# Side-chain changes in a minibinder against a ricin B lectin domain-containing protein

The target is a ricin B lectin domain-containing protein from Polymorphospora rubra, and the sequence used here may represent one domain of it. The modelled site has two parts. One is the target's largely hydrophobic N-terminal segment, and the other is a surface of strands and loops where aromatic side chains lie beside a short acidic stretch.

Target sequence: MRKVWKIAATMTLPAIAVLGLSTLTKTDSPNSSTPAPPATRSNSIVDTTAAGPFNIYNPVTGKCMDLVGAGAGRPGDPVIQYTCDNTEADNQRWYVDYRRGFSSFTIRNAKSGLCVDLPGTAAPANGTALIQRTCTPSPNDNQLFYFEDELLRNVKGDSCVAGADGNGATLGTYICLVADDHWWQLLW

The binder is a 66-residue minibinder. Its first helix lies against the target, while its first and fourth strands form backbone hydrogen bonds near the target's C terminus and N terminus, respectively.

Starting binder sequence: MQEADFLNFVMALAEELGAKGVKYHRVGRLRATITLPDGRRYLLTMFPNEDNPDSPIVEIEPYDDQ

Computed backbone of the complex, before any changes:
């Protein structure tokens, strides 16, 4: 009884509507051979593709990743958690910038243009605080993250961003434990 | 494997449908839940496209969660 559609992500939205999403009565699994729209092309050495902006939401704390204050802040300012609301939405919106061919991304604040960072270039120690800093999408830096089973993990340290206690608390990375305050989701 | 393309595709689809919101999460594969204005929800799952790695396959199904 469940209807399942399989489509290429480059299909146009009118084609998706024709596939019956708007009707939900079709069991059709169309074998579309429509020429793919032009894929996003990138010839740059450091290819990134942005998605967003999103709230980065912790379903356990009910808080969103945020910057201290209401403005863009400065490099080195802490990354905090705060109540997800419109009065602070300007600095609670983040882009995820994927490197081409990788599941890892940098996390860039929509207001400041700066990226979530763990200070230094070595694997971060347990409890290292998140800051914002000039974006450096290099595997030699500590700005690459990825999701695994709703954990937001730092590539270099293989550590997890944890929820904190209360509004304004600085977020940090910790050894990935089976703890539900390490869960993060992207909301749009 | 183009997770950004998936995220952007889902956002465009959600806008076309007038969705109330989208939640992205990863359980094995990257997934999205679209909530329509009338409360109906759809689960989208990203799969690799071996014929075109820049264009992931998206599985779409009605989502009737608890």
């Amino acid at each position: 009884m469940r209807k399942v559609w399989k489509i290429a992500a480059t299909m146009t939205l009118p084609a998706i509507a024709v596939l019956g999403l708007s009707t939900l009565t079709k069991t059709d699994s169309p074998n579309s051979s429509t020429p793919a729209p032009p894929a996003t092309r990138s010839n740059s050495i450091v290819d990134t593709t942005a998605a967003g902006p999103f709230n980065i939401y912790n379903p356990v704390t009910g808080k969103c990743m945020d910057l201290v204050g209401a403005g863009a802040g400065r490099p080195g300012d802490p990354v905090i958690q705060y109540t997800c609301d419109n009065t602070e939405a300007d600095n609670q919106r983040w882009y995820v910038d994927y490197r081409r061919g990788f599941s890892s991304f940098t996390i860039r604040n929509a207001k400041s243009g700066l990226c979530v960072d763990l200070p230094g270039t070595a694997a971060p120690a347990n409890g290292t605080a998140l800051i914002q800093r000039t974006c450096t999408p290099s595997p030699n830096d500590n700005q690459l993250f990825y999701f695994e089973d709703e954990l937001l993990r730092n590539v270099k340290g293989d550590s997890c961003v944890a929820g904190a206690d209360g509004n304004g608390a600085t977020l940090g990375t910790y050894i990935c434990l089976v703890a539900d305050d390490h869960w993060w989701q992207l909301l749009w | 494997m183009q997770e950004a393309d998936f995220l952007n595709f889902v956002m465009a689809l959600a806008e076309e449908l007038g969705a109330k919101g989208v939640k992205y999460h990863r359980v094995g594969r990257l997934r999205a839940t679209i909530t329509l204005p009338d409360g109906r929800r759809y689960l989208l799952t990203m799969f690799p496209n071996e014929d075109n790695p820049d264009s992931p396959i998206v599985e779409i199904e009605p989502y009737d969660d608890q």

All structures and binding effects described here come from computational prediction, and none has been measured. Each candidate is made from the best design so far, called the reference, and is compared with it. Changes always refer to binder residues.

## 1. Ala4Gly

Ala4Gly ranks worse than the starting design, which remains the reference. In the binder's first helix, Ala4 rests against target Thr49 and Tyr98. The glycine candidate has no reliably modelled pose, so its contacts are unknown. Removing the methyl group probably costs both a small packing surface and some helix stability.

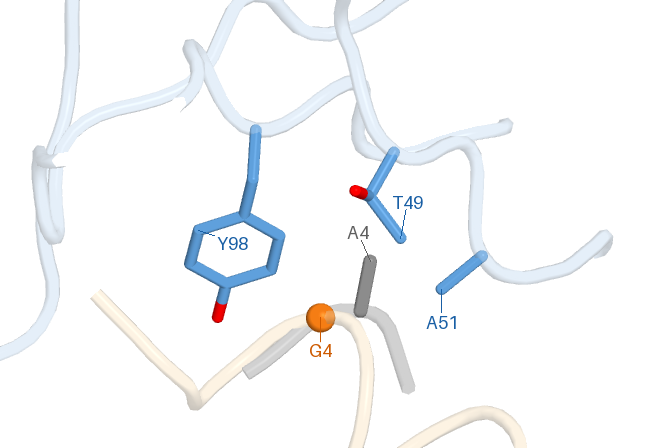
Ala4Gly beside target Thr49, Ala51 and Tyr98, with the old side chain in gray, the new residue in orange and target residues in blue. Throughout, dashed lines are the polar contacts of just the one model drawn; the discussion ignores those that don't recur across predictions.

## 2. Ala12Leu

Ala12Leu brings a large predicted loss and is not kept. Binder Ala12, also in the first helix, only grazes target Leu13, and the leucine candidate cannot be placed with confidence. A larger hydrophobic group might seem a natural partner for that leucine, but the result suggests that the position has little spare room.

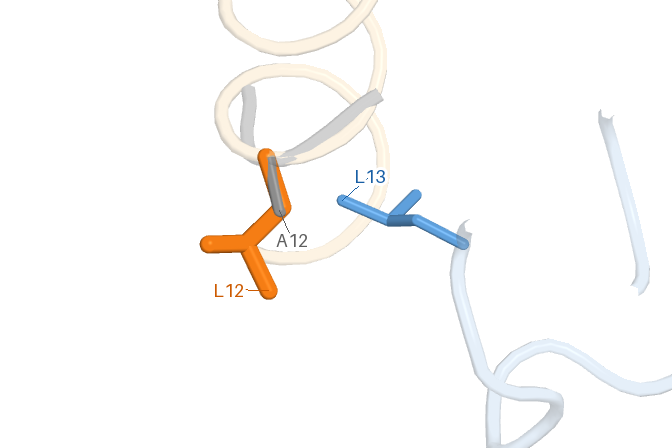
Ala12Leu near target Leu13, with the candidate laid onto the reference pose.

## 3. Asp54Tyr+Glu61Lys

The candidate carrying Asp54Tyr+Glu61Lys ranks far worse and is set aside. Binder Asp54 lies in a loop at the edge of contact with target Arg100, while Glu61, in the binder's fourth strand, forms a salt bridge with target Arg2. Lysine would put like charges in place of that pair. This is a plausible cost, but no dependable pose emerges and neither change is tested alone.

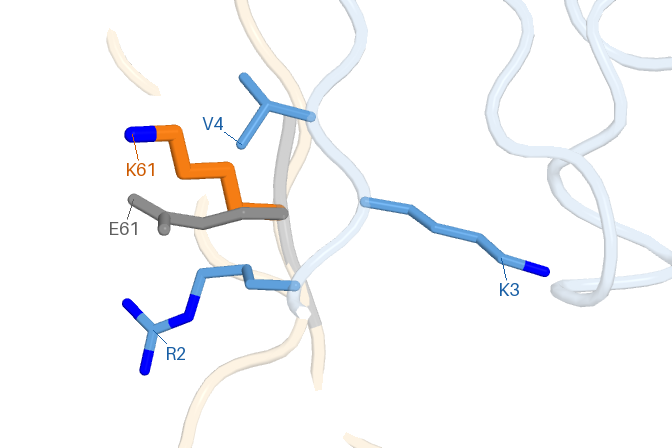
Glu61Lys near target Arg2, Lys3 and Val4, with the candidate superposed on the reference pose.

## 4. Gln2Tyr+Lys23Glu

A large predicted loss follows from Gln2Tyr+Lys23Glu, leaving the reference unchanged. Binder Gln2, at the start of the helix, has no consistent target partner. Binder Lys23, in the first strand, lies against target Gln185 and Leu187, and glutamate would offer them less hydrocarbon while reversing the charge. The candidate's pose is uncertain, however, and either change could be responsible.

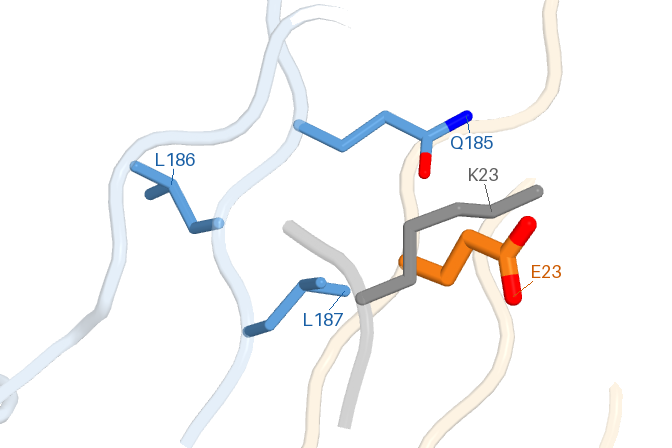
Lys23Glu with target Gln185, Leu186 and Leu187.

## 5. Met11Gln+Tyr24Trp

Met11Gln+Tyr24Trp ranks far worse, and both changes are dropped. In the reference, the binder's helical Met11 meets target Gly52, Phe54 and Trp188. Binder Tyr24, in the first strand, contacts target Phe54 and Leu186 and pairs with the backbone of the latter. Glutamine would bring a polar amide into this hydrophobic patch, and tryptophan could crowd it. Both explanations are tentative, since the changes come together and yield no reliable pose.

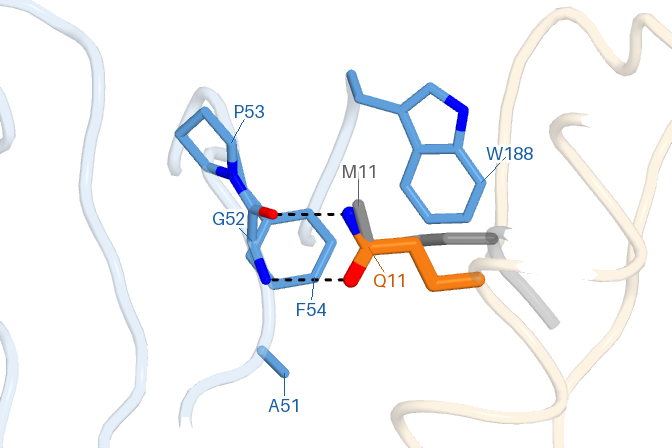
Met11Gln among target Ala51, Gly52, Pro53, Phe54 and Trp188.

## 6. His25Phe

His25Phe gives a large predicted gain, and this candidate becomes the reference. In the binder's first strand, histidine lies against target Glu150, whereas phenylalanine reaches both that residue and target Gln185. The larger, nonpolar ring may cover the methylene groups of these polar side chains more effectively.

Contacts also change elsewhere. Binder Gln2, Asp5 and Leu7 now meet target Arg100, Met11 and Leu186, respectively. Binder Glu3 loses its hydrogen bond to target Tyr98 and its packing against target Ser103, and binder Leu13 leaves target Ile16. The gain may therefore be more than a local effect.

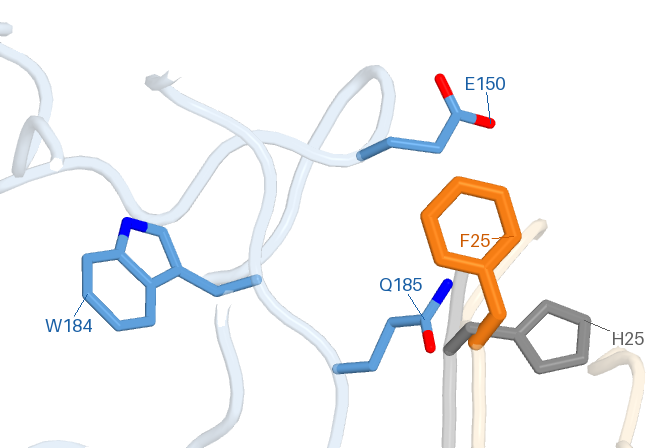
His25Phe alongside target Glu150, Trp184 and Gln185.

## 7. Ala12Ile+Tyr24Phe

Against the new reference, Ala12Ile+Tyr24Phe ranks far worse and is discarded. Binder Ala12 now has no persistent target contact, while binder Tyr24 touches target Leu186 and Trp188 and retains its backbone bond to the former. Phenylalanine keeps the ring but lacks the hydroxyl, and isoleucine adds branched bulk to the helix. The result agrees with the size limit suggested by Ala12Leu, although the pose is unresolved and the two effects cannot be separated.

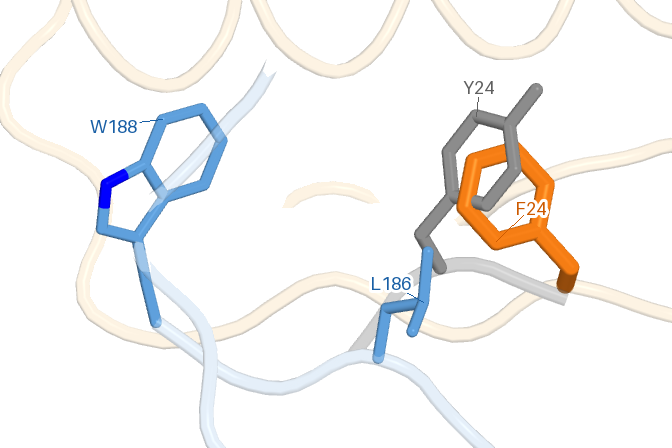
Tyr24Phe next to target Leu186 and Trp188.

## 8. Leu30Phe

Leu30Phe produces a large predicted loss, so the reference stands. The position lies in the binder's second strand, where neither the leucine nor the bulkier phenylalanine engages the target consistently. The interface contacts do not explain this outcome.

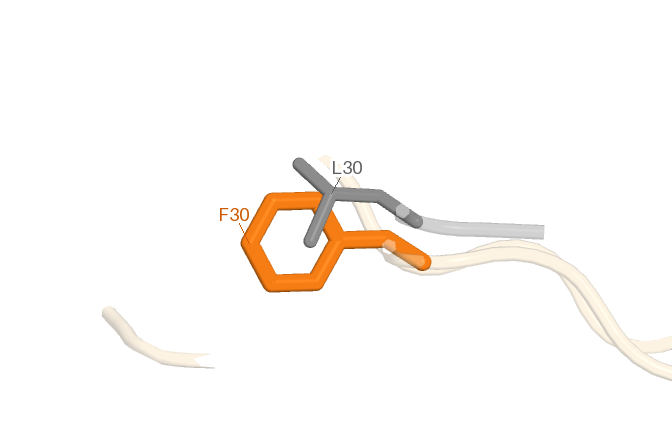
Leu30Phe, with no target residue close enough to be drawn.

## 9. Val27Asp

With Val27Asp, the design ranks far worse and is not retained. Binder Val27 occupies the loop after the first strand and has no regular partner on the target. The aspartate candidate lacks a trustworthy pose, but its added negative charge would lie near target Asp149 and Glu150, making repulsion one possible cause.

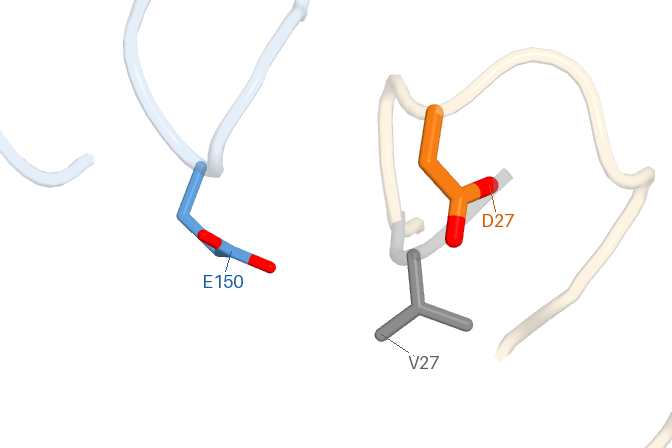
Val27Asp near target Glu150, with the candidate overlaid on the reference pose.

## 10. Gly21Ala+Leu30Phe

Gly21Ala+Leu30Phe ranks better, and both changes join His25Phe in the reference. Gly21, in the binder's first strand, shares a backbone hydrogen bond with target Trp188, whereas alanine only brushes that residue. Binder Phe30 again makes no lasting target contact. Elsewhere, binder Glu3 exchanges a hydrogen bond to target Ser103 for one to target Tyr98, and binder Lys23 and Tyr24 gain packing against target Gln185 and Phe147, respectively. Binder Gln2 and Asn8 lose theirs against target Arg100 and Ala51.

Because Leu30Phe alone ranks far worse, alanine makes the difference in this combination, perhaps by restricting a flexible strand. Its effect without Phe30 is untested.

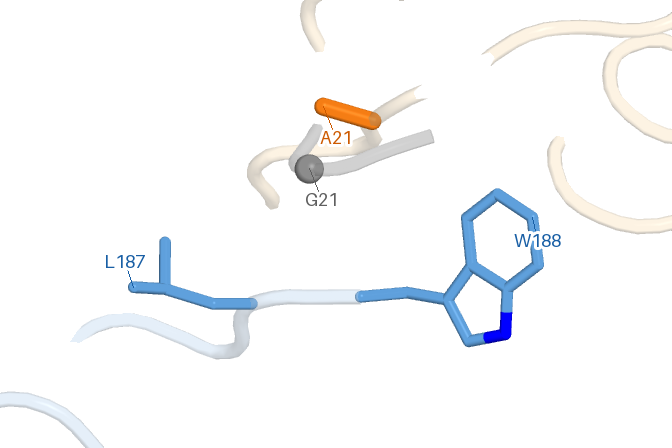
Gly21Ala beside target Leu187 and Trp188.

## 11. Asp5Met

Asp5Met ranks about level with the reference and is not carried forward. The binder's helical Asp5 has no stable target contact, while methionine reaches target Met11 and Leu13. The pose shifts, and binder Phe9 and Met46 also meet target Met11. Binder Pro56 moves its backbone bond from target Ala9 to that same methionine, while binder Ile57 loses contact with target Lys6 and binder Val58 loses its backbone bond to target Ile7. New hydrophobic packing appears to be offset by disturbed strand pairing.

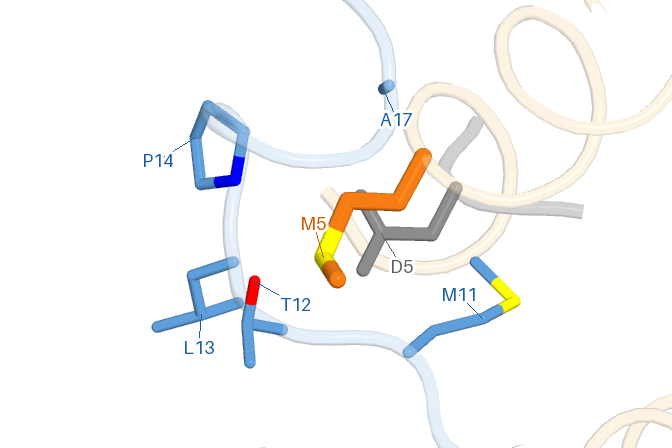
Asp5Met with target Met11, Thr12, Leu13, Pro14 and Ala17.

## 12. Arg26Ile

The outcome of Arg26Ile is a large predicted loss, and arginine stays. At the end of the binder's first strand, Arg26 lies against target Phe147, hydrogen-bonds to its backbone, and pairs through its own backbone with target Asp149 and Glu150. No dependable pose is found with isoleucine. This shorter, branched residue may lack both the reach and the positive charge suited to the acidic stretch.

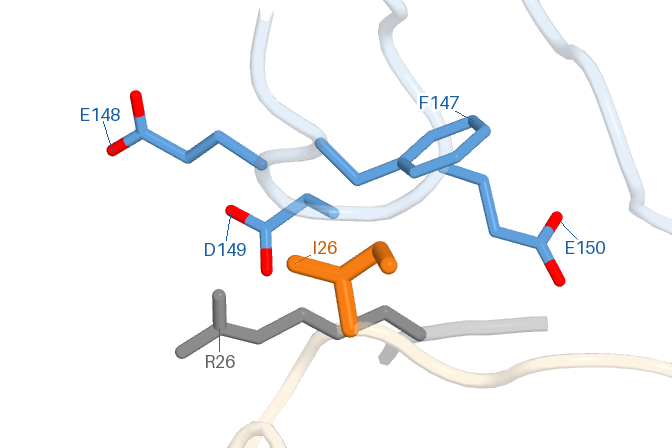
Arg26Ile alongside target Phe147, Glu148, Asp149 and Glu150.

## 13. Glu3Ala

Glu3Ala ranks far worse and is rejected. Near the start of the binder's helix, Glu3 both rests against target Tyr98 and hydrogen-bonds to it. Alanine has no side-chain acceptor and much less surface. Loss of this interaction is a reasonable inference, though the candidate's placement is too uncertain to confirm it.

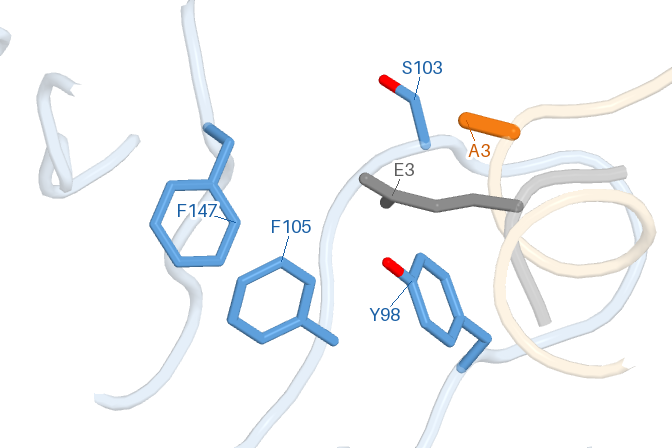
Glu3Ala with target Tyr98, Ser103, Phe105 and Phe147.

## 14. Glu16Ala+Glu59Ile

Glu16Ala+Glu59Ile leaves the ranking essentially unchanged and is not adopted. In the reference, the binder's helical Glu16 touches target Thr25, and its fourth-strand Glu59 lies against target Val4 and Lys6, forming a salt bridge with the lysine. Neither replacement holds a target contact. The pose shifts, and binder Ile57 and Ile60 lose packing against target Lys6 and Trp5. These interactions seem dispensable, at least when both changes are made together.

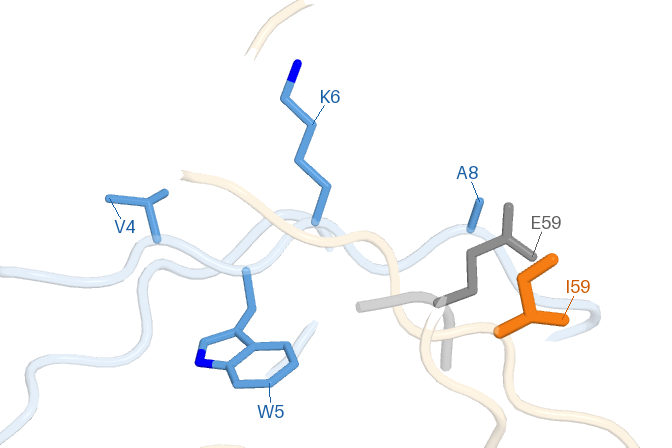
Glu59Ile near target Val4, Trp5, Lys6 and Ala8.

## 15. Arg26Lys

Arg26Lys brings neither a clear predicted gain nor a loss, so the reference keeps arginine. Lysine preserves the packing against target Phe147 and the backbone bonds to target Asp149 and Glu150, but lacks the hydrogen bond to the phenylalanine's backbone. Read with Arg26Ile, this suggests that a long, flexible, positive side chain matters more than that particular bond.

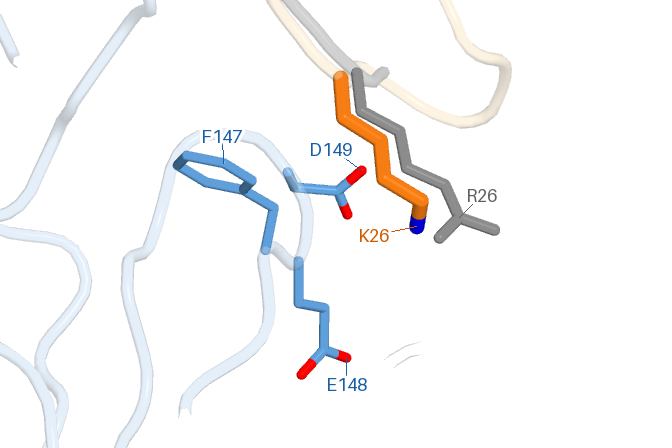
Arg26Lys beside target Phe147, Glu148 and Asp149.

## 16. Lys23Phe

Lys23Phe ranks better and is carried into the reference. Lysine lies against target Gln185 and Leu187, but phenylalanine meets target Phe54 and Leu186 and forms a backbone bond with the latter, a role previously held by binder Tyr24.

The strand thus appears to slide by one residue. Binder Val22 gives up its packing and backbone bond with target Trp188 to binder Ala21, and binder Tyr24 leaves target Phe147, which binder Phe25 and Phe30 now contact. In the helix, binder Asn8 and Met11 gain contact with target Ala51, and the methionine also reaches target Gly52. The predicted gain plausibly reflects this rearrangement, which seats a nonpolar ring on a hydrophobic patch.

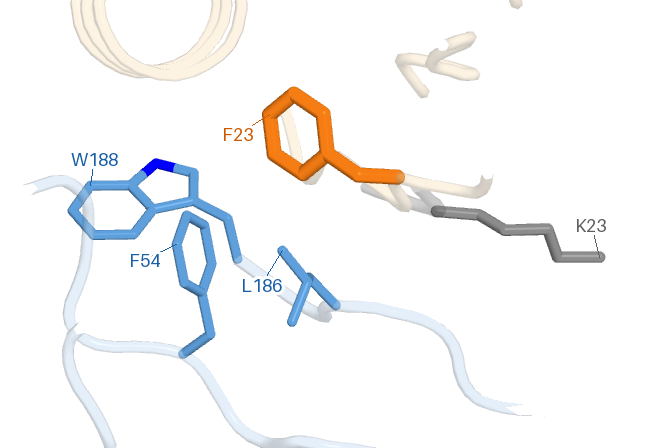
Lys23Phe with target Phe54, Leu186 and Trp188, the earlier binder being laid onto the new pose.

## 17. Asp64Ile

Asp64Ile ranks about the same as the reference and is not kept. Neither residue makes sustained contact with the target from this loop near the binder's C terminus, so the added hydrophobic surface apparently has nothing to cover. Elsewhere, binder Glu16 loses its packing and hydrogen bond with target Ala15, at no evident cost.

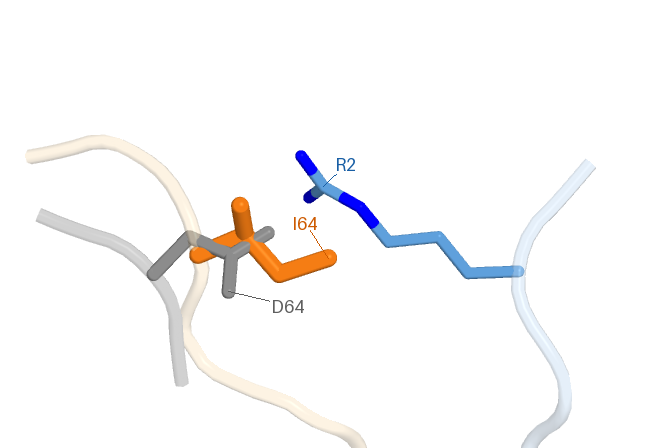
Asp64Ile shown with target Arg2.

## 18. Phe25Val

Phe25Val is roughly neutral in the ranking, and phenylalanine remains. In the shifted strand, binder Phe25 contacts target Phe147 and Glu148 and pairs with the backbone of target Glu150. Valine preserves all of this and also touches target Asp149. Binder Val58 gains contact with target Ala9, while binder Glu3 loses its hydrogen bond to target Tyr98. In this arrangement, a smaller hydrophobic residue well suited to strands seems to serve as well as the ring.

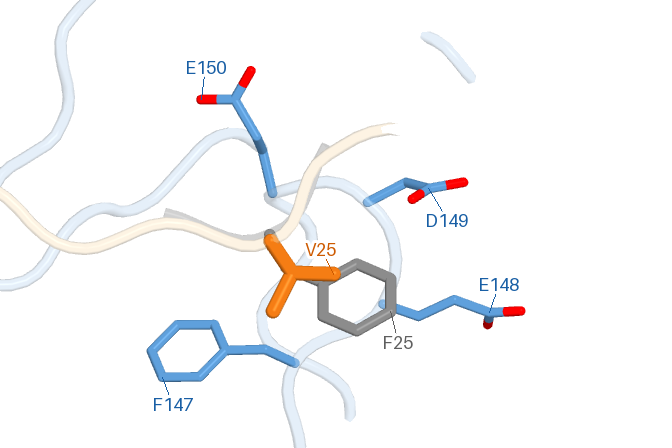
Phe25Val next to target Phe147, Glu148, Asp149 and Glu150.

## The resulting design and the target's preferences

The best design overall is candidate 16, which carries Gly21Ala+Lys23Phe+His25Phe+Leu30Phe. It ranks far better than the starting design, and its interface is predicted with confidence.

Final binder sequence: MQEADFLNFVMALAEELGAKAVFYFRVGRFRATITLPDGRRYLLTMFPNEDNPDSPIVEIEPYDDQ

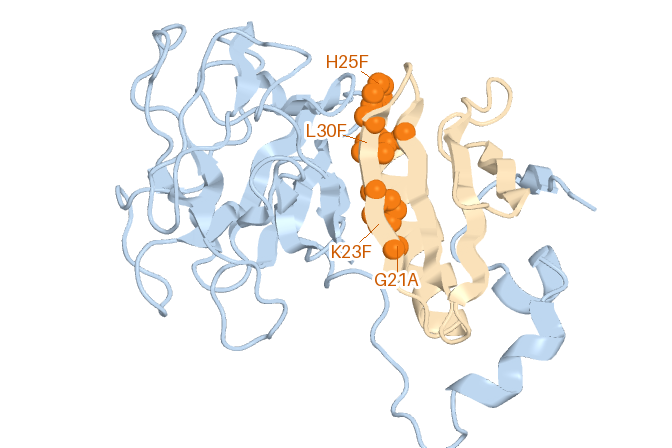
The whole final complex, with the target in pale blue, the binder in pale orange and the side chains that differ from the start as orange spheres.

The predictions favor a binder that combines backbone pairing with hydrophobic cover of target Phe54, Leu186 and Trp188. Binder Leu7 and Met11 supply that cover from the helix, and Ala21 and Phe23 from the first strand. Binder position 25 suits a nonpolar residue, with valine about as good as phenylalanine in the final arrangement, while Phe30 is supported only in the company of Ala21. Before the strand slides, binder position 26 accepts arginine or lysine, and afterwards its arginine forms a salt bridge with target Glu150. Binder Glu3 and Ala4 are preferred to smaller residues against target Tyr98. Binder Pro56, Val58 and Ile60 pair with the backbone of the target's N-terminal segment, where the modelled pose tolerates some movement.

The predictions disfavor bulk at binder position 12, isoleucine at 26 and aspartate at 27, beside the target's acidic stretch. More tentatively, because the evidence comes from paired changes, they argue against charge reversal at binder positions 23 and 61, a polar residue at 11, and replacement of Tyr24.